Researcher: How does a binder grip a helical surface where a small hydrophobic patch lies beside a cluster of glutamates? That is the problem posed by this chemotaxis protein from Campylobacterales, of which our sequence may be one domain.

Target: MAIDNSSYDSLENTYVKIQEFFDKNQLKAEHSAMIVKHEELAELLESFDVEALEEQSKDINALHKQLDEIKEVSEKIVENLNDVGDSVSSATKVASGLDEVFLKITKIIV

Starting 70-residue minibinder: HELREYRRARLMRMAAALIAILEDAGDEDSEDVREALKEAKELLAALESDDGDDEEFREKIKEVWRKFFN

Folding the sequences together gives this model.
Amino acid sequence: MAIDNSSYDSLENTYVKIQEFFDKNQLKAEHSAMIVKHEELAELLESFDVEALEEQSKDINALHKQLDEIKEVSEKIVENLNDVGDSVSSATKVASGLDEVFLKITKIIV
Amino acid sequence: HELREYRRARLMRMAAALIAILEDAGDEDSEDVREALKEAKELLAALESDDGDDEEFREKIKEVWRKFFN
């Protein structure tokens, strides 16, 4: 019952912060990758289940480390949004960060 | 439950964003812009109907985004 969902909570926060960025800015062609990957993050959140991952894990310590890495990447995405504001580079950094999240998730999900 | 309803809303926002970008980009004589705009509007209408498969709509909207922005 006491499952640590901090990685899920961090990803959900990242999702919300990116949405706030979209709400504050006029969306342009340069936001294309971020817009698509933001929807892919939503789909990940719909299926992200730490309890199921722990039940199926053959190495719980490795799983926890992987989940911590995902949490760190997602927090960095939010920092990039805050630090750069509405510049073009924010969209590129966010898209790259989301790709890193998706890659790390692939390594967890066999 | 809320995630499923939220999914359609998200996809509708993506389609609306695409329409807004295409209308703002200046489609004066571009056949490609007119075609992409038509596809985006048809997809938005399909999403509004609450019929069909969300995964199919998602893949179609991603295809329209890729087609316009390469």
């Amino acid at each position: 019952m006491a499952i640590d969902n901090s990685s899920y909570d961090s990803l959900e926060n990242t999702y919300v912060k990116i949405q706030e960025f979209f709400d504050k800015n006029q969306l342009k062609a340069e936001h294309s990758a971020m817009i698509v990957k933001h929807e892919e993050l939503a789909e990940l959140l719909e299926s992200f289940d730490v309890e199921a991952l722990e039940e199926q894990s053959k190495d719980i310590n490795a799983l926890h480390k992987q989940l911590d890495e995902i949490k760190e990447v997602s927090e960095k995405i939010v920092e990039n949004l805050n630090d750069v504001g509405d510049s073009v580079s924010s969209a590129t950094k966010v898209a790259s960060g989301l790709d890193e999240v998706f890659l790390k998730i692939t390594k967890i999900i066999v | 439950h809320e995630l499923r309803e939220y999914r359609r809303a998200r996809l509708m926002r993506m389609a609306a964003a695409l329409i807004a970008i295409l209308e703002d980009a200046g489609d004066e004589d571009s056949e490609d812009v007119r075609e992409a705009l038509k596809e985006a509007k048809e997809l938005l209408a399909a999403l509004e109907s609450d019929d069909g498969d969300d995964e199919e709509f998602r893949e179609k909207i991603k295809e329209v985004w890729r087609k316009f922005f390469n």

Modeller: The binder meets that surface with its first and third helices. All structures here are computed, so every effect on binding is a prediction rather than a measurement. Each mutant is compared with the template, the best design up to that point.

Researcher: Binder Arg7, in helix 1, forms a salt bridge with target Glu46. What does Arg7→Gln do?

Modeller: Predicted affinity falls, so Arg7 stays. Gln7 finds no lasting partner, and binder Lys62 also loses its bridge to target Glu40. A shorter, neutral side chain probably suits this acidic patch less well.

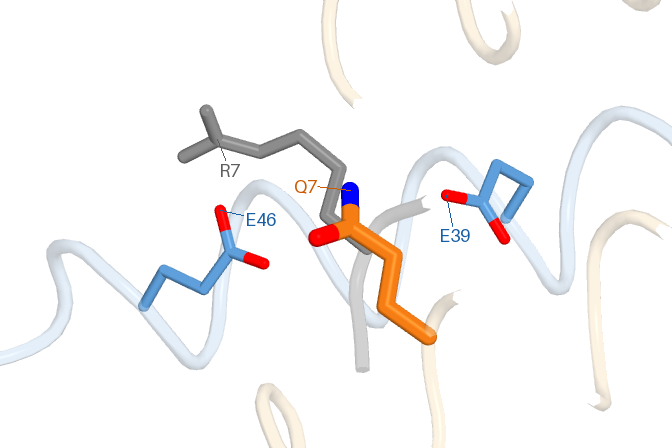
Arg7→Gln near target Glu39 and Glu46, with the old side chain gray, the new one orange and target residues blue. Throughout, dashed lines are the polar contacts of just the one model drawn; a bond that most other predictions lack is treated as absent in the text.

Researcher: What about Arg10→His/Phe69→Tyr? Arg10 bridges target Glu39 and Glu46 and touches Tyr15 and Ala42, while Phe69, in helix 3, rests against target Ala29 and Ser32.

Modeller: The pair is predicted to diminish binding sharply and is dropped. No reliable bound arrangement emerges. Histidine lacks arginine's reach and is mostly uncharged, a plausible cause, though the tyrosine could contribute.

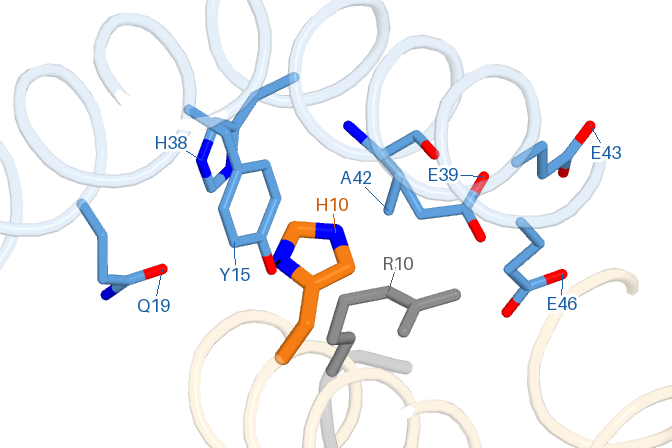
Arg10→His beside target Tyr15, Glu39, Ala42 and Glu46.

Researcher: In helix 3, Arg58 lies against target Glu39 and forms a salt bridge with Glu43. How does Arg58→Phe fare?

Modeller: Predicted affinity is about the same, and the template stands. The ring lies across target Glu39, Glu40 and Glu43, while binder Arg7 switches from Glu46 to Glu43. New packing may offset the lost charge.

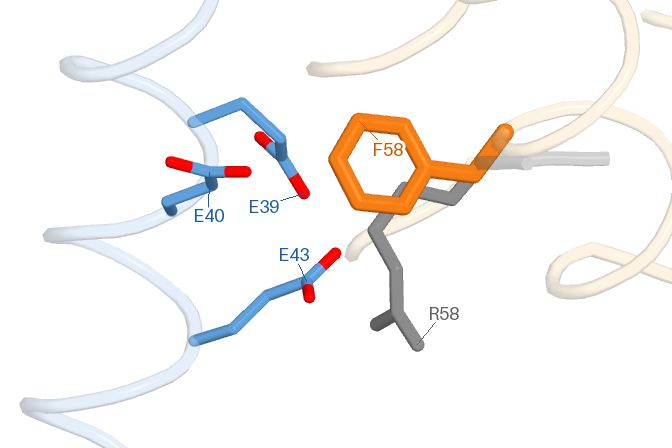
Arg58→Phe beside target Glu39, Glu40 and Glu43.

Researcher: And Glu2→Ser/Trp65→Phe? Glu2, in the opening loop, has no steady contact, whereas Trp65 in helix 3 covers target Ser32, Ile35 and Val36.

Modeller: This mutant is predicted to boost binding and becomes the template. Phe65 covers the same three residues, and Ser2 remains free. The smaller ring may fit more easily, or removing a negative charge may help near an acidic target; the effects cannot be separated.

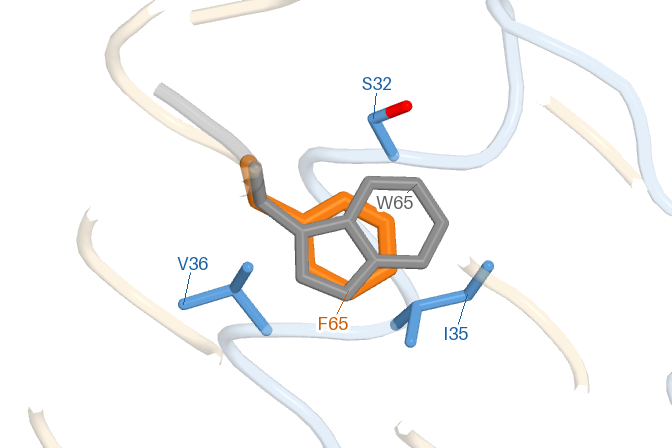
Trp65→Phe against target Ser32, Ile35 and Val36.

Researcher: Loop residue Arg4 has no regular partner, and Arg58 now bridges target Glu39 and Glu43. What happens with Arg4→His/Arg58→Phe?

Modeller: Predicted affinity rises, and both mutations carry forward. His4 makes no steady contact, Phe58 spans target Glu39, Glu40 and Glu43, and binder Arg7 leaves Glu46 to bridge Glu39 and Glu43. Since Phe58 alone made little difference earlier, the gain may depend on His4 or on the changed background.

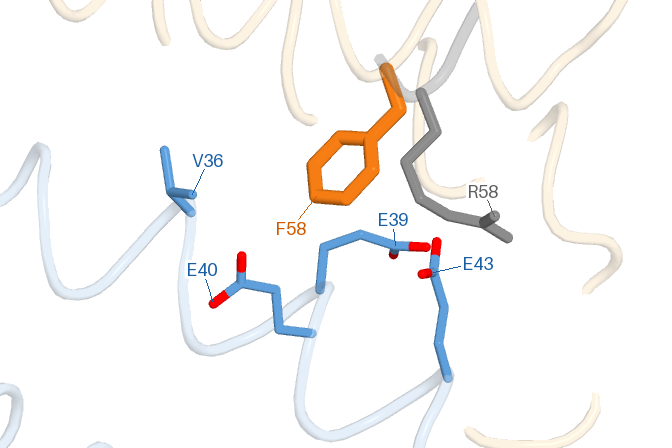
Arg58→Phe near target Val36, Glu39, Glu40 and Glu43.

Researcher: Take Arg13→Leu/Ile21→Glu, both in helix 1. Arg13 hydrogen-bonds to target Gln19, and Ile21 nestles against Leu27, Lys28 and Ala29.

Modeller: Predicted affinity falls steeply, with no convincing placement of the binder, so neither is kept. Putting a carboxylate against target Leu27 is probably costly, but the lost hydrogen bond may matter too.

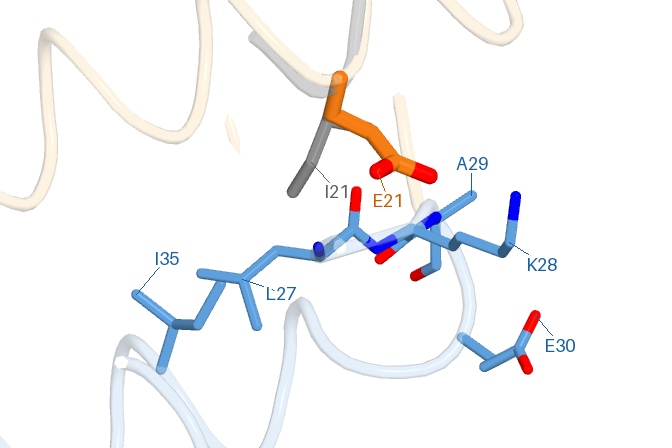
Ile21→Glu laid onto the template's pose, near target Leu27, Lys28 and Ala29.

Researcher: What of Phe58→Arg/Arg66→Asp? Phe58 covers three target glutamates, while Arg66, also in helix 3, has no stable contact.

Modeller: Predicted binding hardly moves, leaving the template as it is. Arg58 regains its bridges to target Glu39 and Glu43, binder Arg7 returns to Glu46, and Asp66 stays unengaged. The glutamates appear to accept either arrangement of arginines.

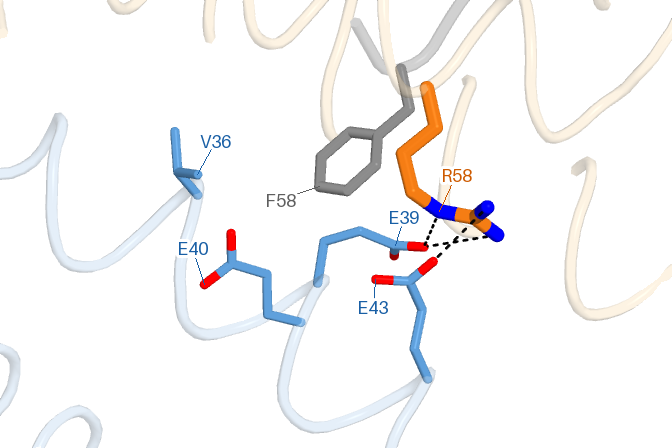
Phe58→Arg beside target Glu39, Glu40 and Glu43.

Researcher: Arg7 bridges target Glu39 and Glu43, and Arg10 bridges Glu39 and Glu46. What follows from Arg7→Val/Arg10→Lys?

Modeller: A large fall in predicted affinity rules this mutant out, and its binding geometry is uncertain. Valine removes one charge. Lysine keeps the other but lacks the guanidinium group that can hydrogen-bond to several carboxylate oxygens, so both may weaken the network.

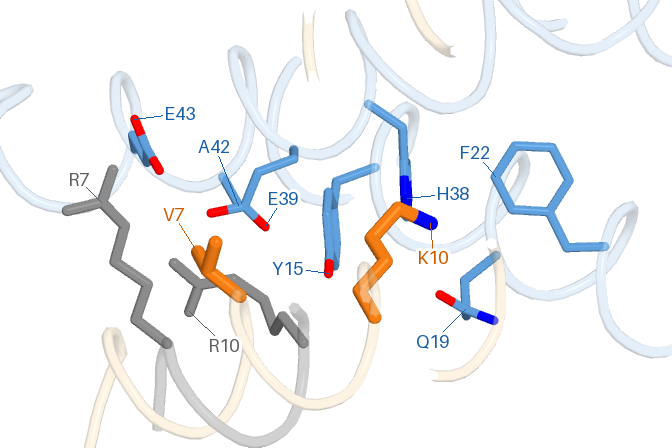
Arg7→Val/Arg10→Lys laid onto the template's pose, near target Glu39, Ala42 and Glu43.

Researcher: Consider Ala17→Leu/Phe58→Tyr. Ala17, in helix 1, only grazes target Leu27 and Ile35, and Phe58 lies over Glu39, Glu40 and Glu43.

Modeller: Together they are predicted to diminish binding and are set aside. Leu17 reaches target Phe22, Leu27 and Ile35, but Tyr58 loses Glu40. Binder Met14 also loses target Ile35, and Arg7 its bridge to Glu39. Filling one gap may disturb neighboring contacts, although either mutation could be responsible.

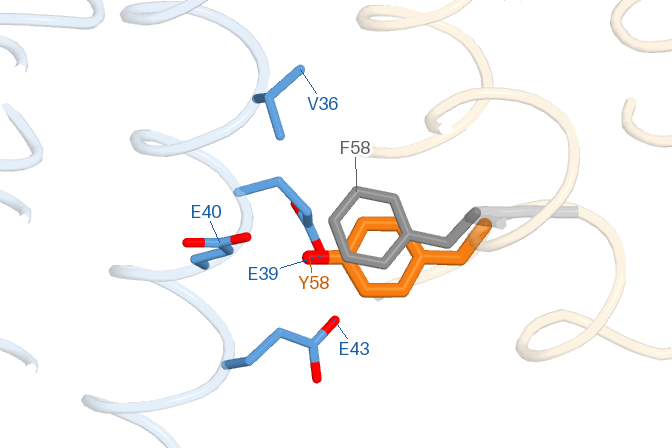
Phe58→Tyr near target Glu39, Glu40 and Glu43.

Researcher: In helix 1, Leu11 touches target Glu39, and Met14 touches Ile35, Val36 and Glu39. How about Leu11→Phe/Met14→Leu?

Modeller: Predicted affinity falls, so the template holds. Phe11 still meets Glu39, but Leu14 misses Val36, and binder Arg7 trades two bridges for one to target Glu46. Branched leucine may follow this surface less well than flexible methionine, or the added ring may displace nearby side chains.

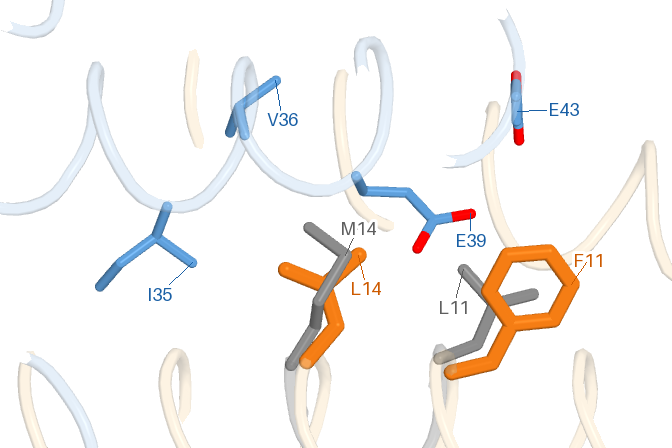
Leu11→Phe/Met14→Leu against target Ile35, Val36, Glu39 and Glu43.

Researcher: What does Arg10→Gln/Phe69→Met do? Arg10 pairs with target Glu39 and Glu46, and Phe69 now contacts only Ser32.

Modeller: It is predicted to diminish binding greatly and is discarded. Without a dependable complex, new contacts cannot be assigned. Glutamine cannot form salt bridges, which makes it a suspect, though this pair alone cannot settle that.

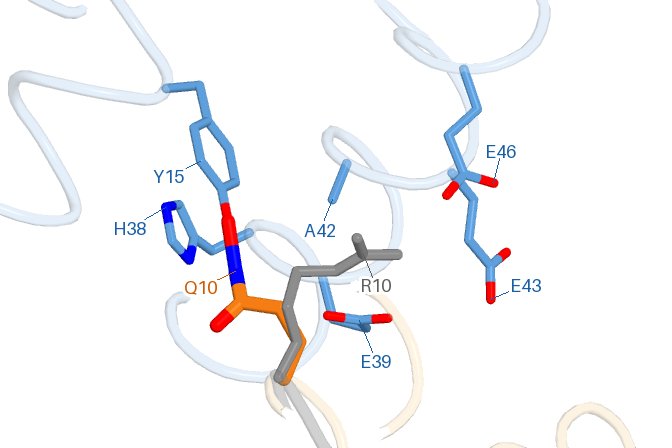
Arg10→Gln near target Glu39, Ala42 and Glu46.

Researcher: And Ile21→Trp/Phe68→Leu? Ile21 sits against target Leu27, Lys28 and Ala29, and Phe68 in helix 3 also touches Ala29.

Modeller: Predicted affinity falls a long way, and neither carries forward. Trp21 retains all three neighbors, while Leu68 loses contact. The bulky indole may fit awkwardly, or Phe68 may supply support that leucine cannot. Touching the same residues does not guarantee an equally good fit.

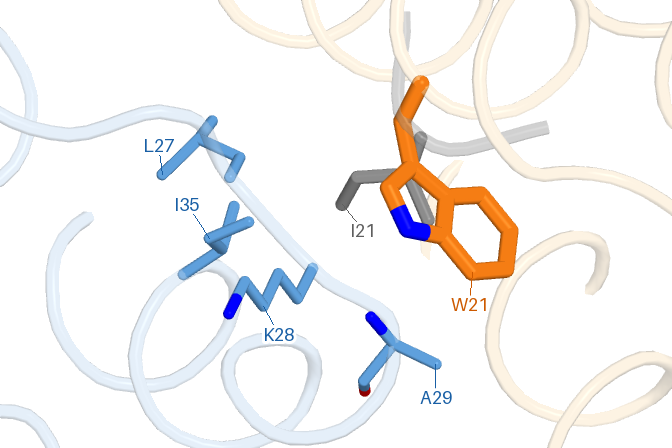
Ile21→Trp beside target Leu27, Lys28, Ala29 and Ile35.

Researcher: How does Arg10→His/Arg13→Ile compare? These arginines supply, respectively, bridges to target Glu39 and Glu46 and a hydrogen bond to Gln19.

Modeller: The template stays, because predicted affinity falls sharply. The binder has no well-defined position. Losing two positive charges probably hurts here, and the result matches the other mutants that replace Arg10.

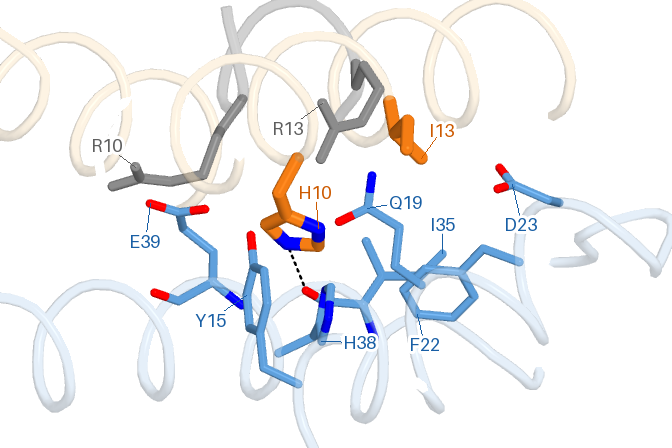
Arg10→His/Arg13→Ile near target Tyr15, Gln19, Asp23 and Glu39.

Researcher: What about Ile21→Asn/Phe69→Leu, where Ile21 meets target Leu27 through Ala29 and Phe69 meets Ser32?

Modeller: These are predicted to diminish binding severely and are not adopted. No trustworthy arrangement appears. Polar asparagine is probably a poor substitute for isoleucine's hydrophobic surface, though Leu69 may share the blame.

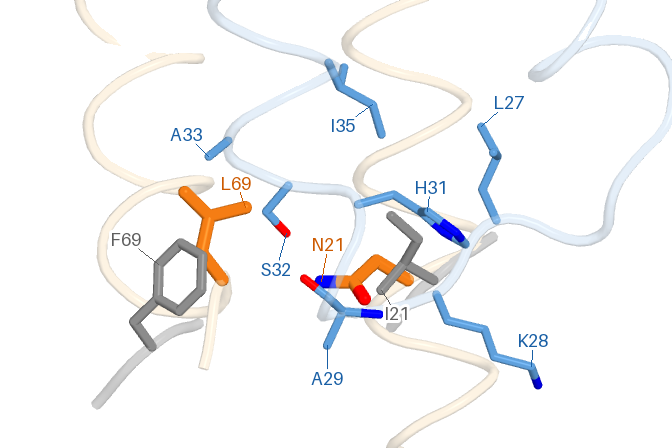
Ile21→Asn/Phe69→Leu laid onto the template's pose, near target Leu27, Lys28, Ala29 and Ser32.

Researcher: Ser2 has no steady partner, and Ile21 has those same three. What comes of Ser2→Tyr/Ile21→Leu?

Modeller: Predicted affinity stays level, so the template is retained. Tyr2 reaches target Val16 and Gln19 and hydrogen-bonds to Asp23. Leu21 keeps target Leu27 and Lys28 but loses Ala29, and binder Arg7 and Asp24 each lose a polar contact. Gains and losses may cancel.

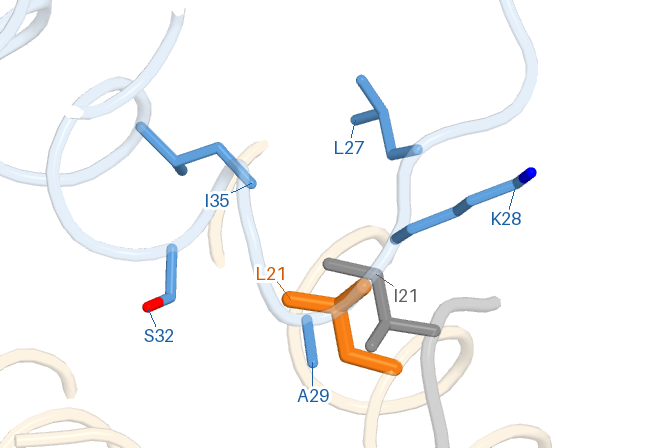
Ile21→Leu beside target Leu27, Lys28 and Ala29.

Researcher: Ala17 just brushes target Leu27 and Ile35. What is the effect of Ala17→Lys?

Modeller: Little changes in predicted binding, and Ala17 remains. Lysine lies against target Phe22, Leu27 and Ile35, presumably using its hydrocarbon stem. The cost of bringing a charge near that patch may offset the extra packing.

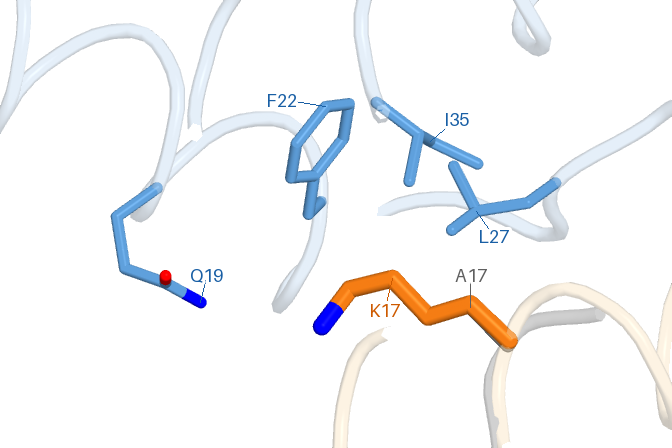
Ala17→Lys near target Gln19, Phe22, Leu27 and Ile35.

Researcher: Phe69 rests on target Ser32. What does Phe69→Met do alone?

Modeller: Predicted affinity is essentially unchanged, and the template keeps Phe69. Methionine also contacts Ser32, so a ring seems unnecessary. That points to Arg10→Gln as the main cause of the loss with Arg10→Gln/Phe69→Met.

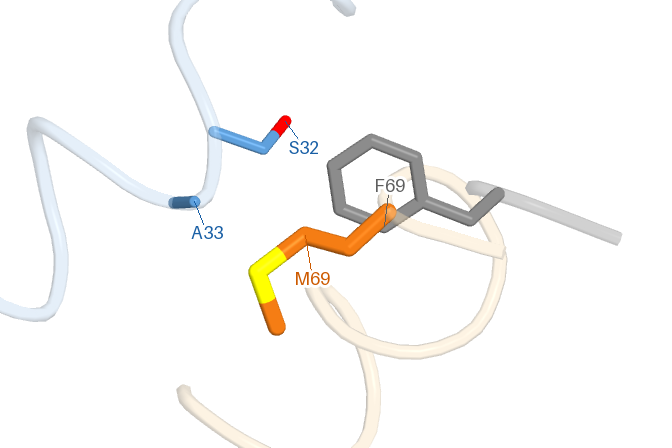
Phe69→Met near target Ser32 and Ala33, with the old binder laid onto the new pose.

Researcher: Leu3, in the opening loop, touches target Glu12, Tyr15 and Leu45. How does Leu3→Pro fare?

Modeller: It is predicted to boost binding and joins the template. Pro3 keeps those contacts, while binder His1 now touches target Gln19 and binder His4 hydrogen-bonds to target Tyr8 and Glu12. Proline restricts the backbone, which may hold the loop where its neighbors can engage.

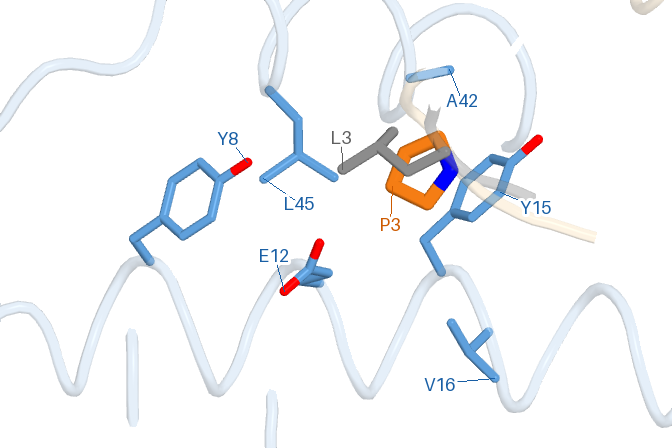
Leu3→Pro among target Tyr8, Glu12, Tyr15 and Leu45.

Researcher: Which design is best overall?

Modeller: The one carrying Glu2→Ser/Leu3→Pro/Arg4→His/Arg58→Phe/Trp65→Phe. Its predicted affinity is far above the starting design's, and its interface is modelled with confidence.

Final sequence: HSPHEYRRARLMRMAAALIAILEDAGDEDSEDVREALKEAKELLAALESDDGDDEEFFEKIKEVFRKFFN

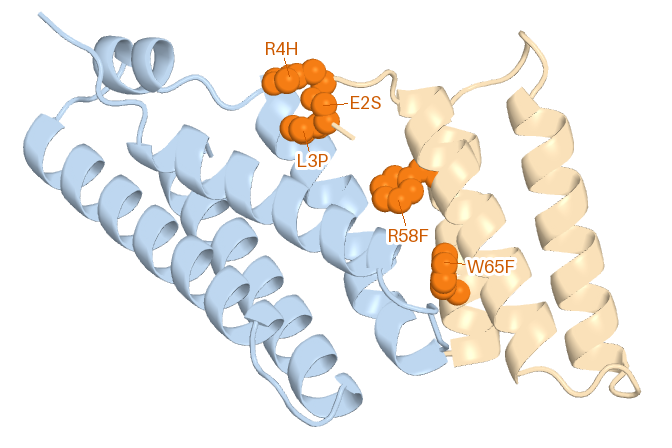
The final complex, with the target pale blue, the binder pale orange and side chains that differ from the start as orange spheres.

Researcher: So what does this target want from a binder?

Modeller: The predictions favor arginines at binder positions 7 and 10, facing target Glu39, Glu43 and Glu46, with binder Lys62 pairing with Glu40. Position 58 accepts phenylalanine or arginine. Binder Met14 and Phe65 cover target Ile35 and Val36, while a medium-sized aliphatic residue at 21 suits the target's Leu27 loop. Phenylalanine or methionine serves at 69, and proline is favored at 3, with His4 hydrogen-bonding beside it.

They argue against replacing Arg7 or Arg10, putting polar or very bulky residues at 21, and swapping Met14 or Phe68 for leucine. Most of those warnings come from paired mutations, so the individual preferences remain inferences.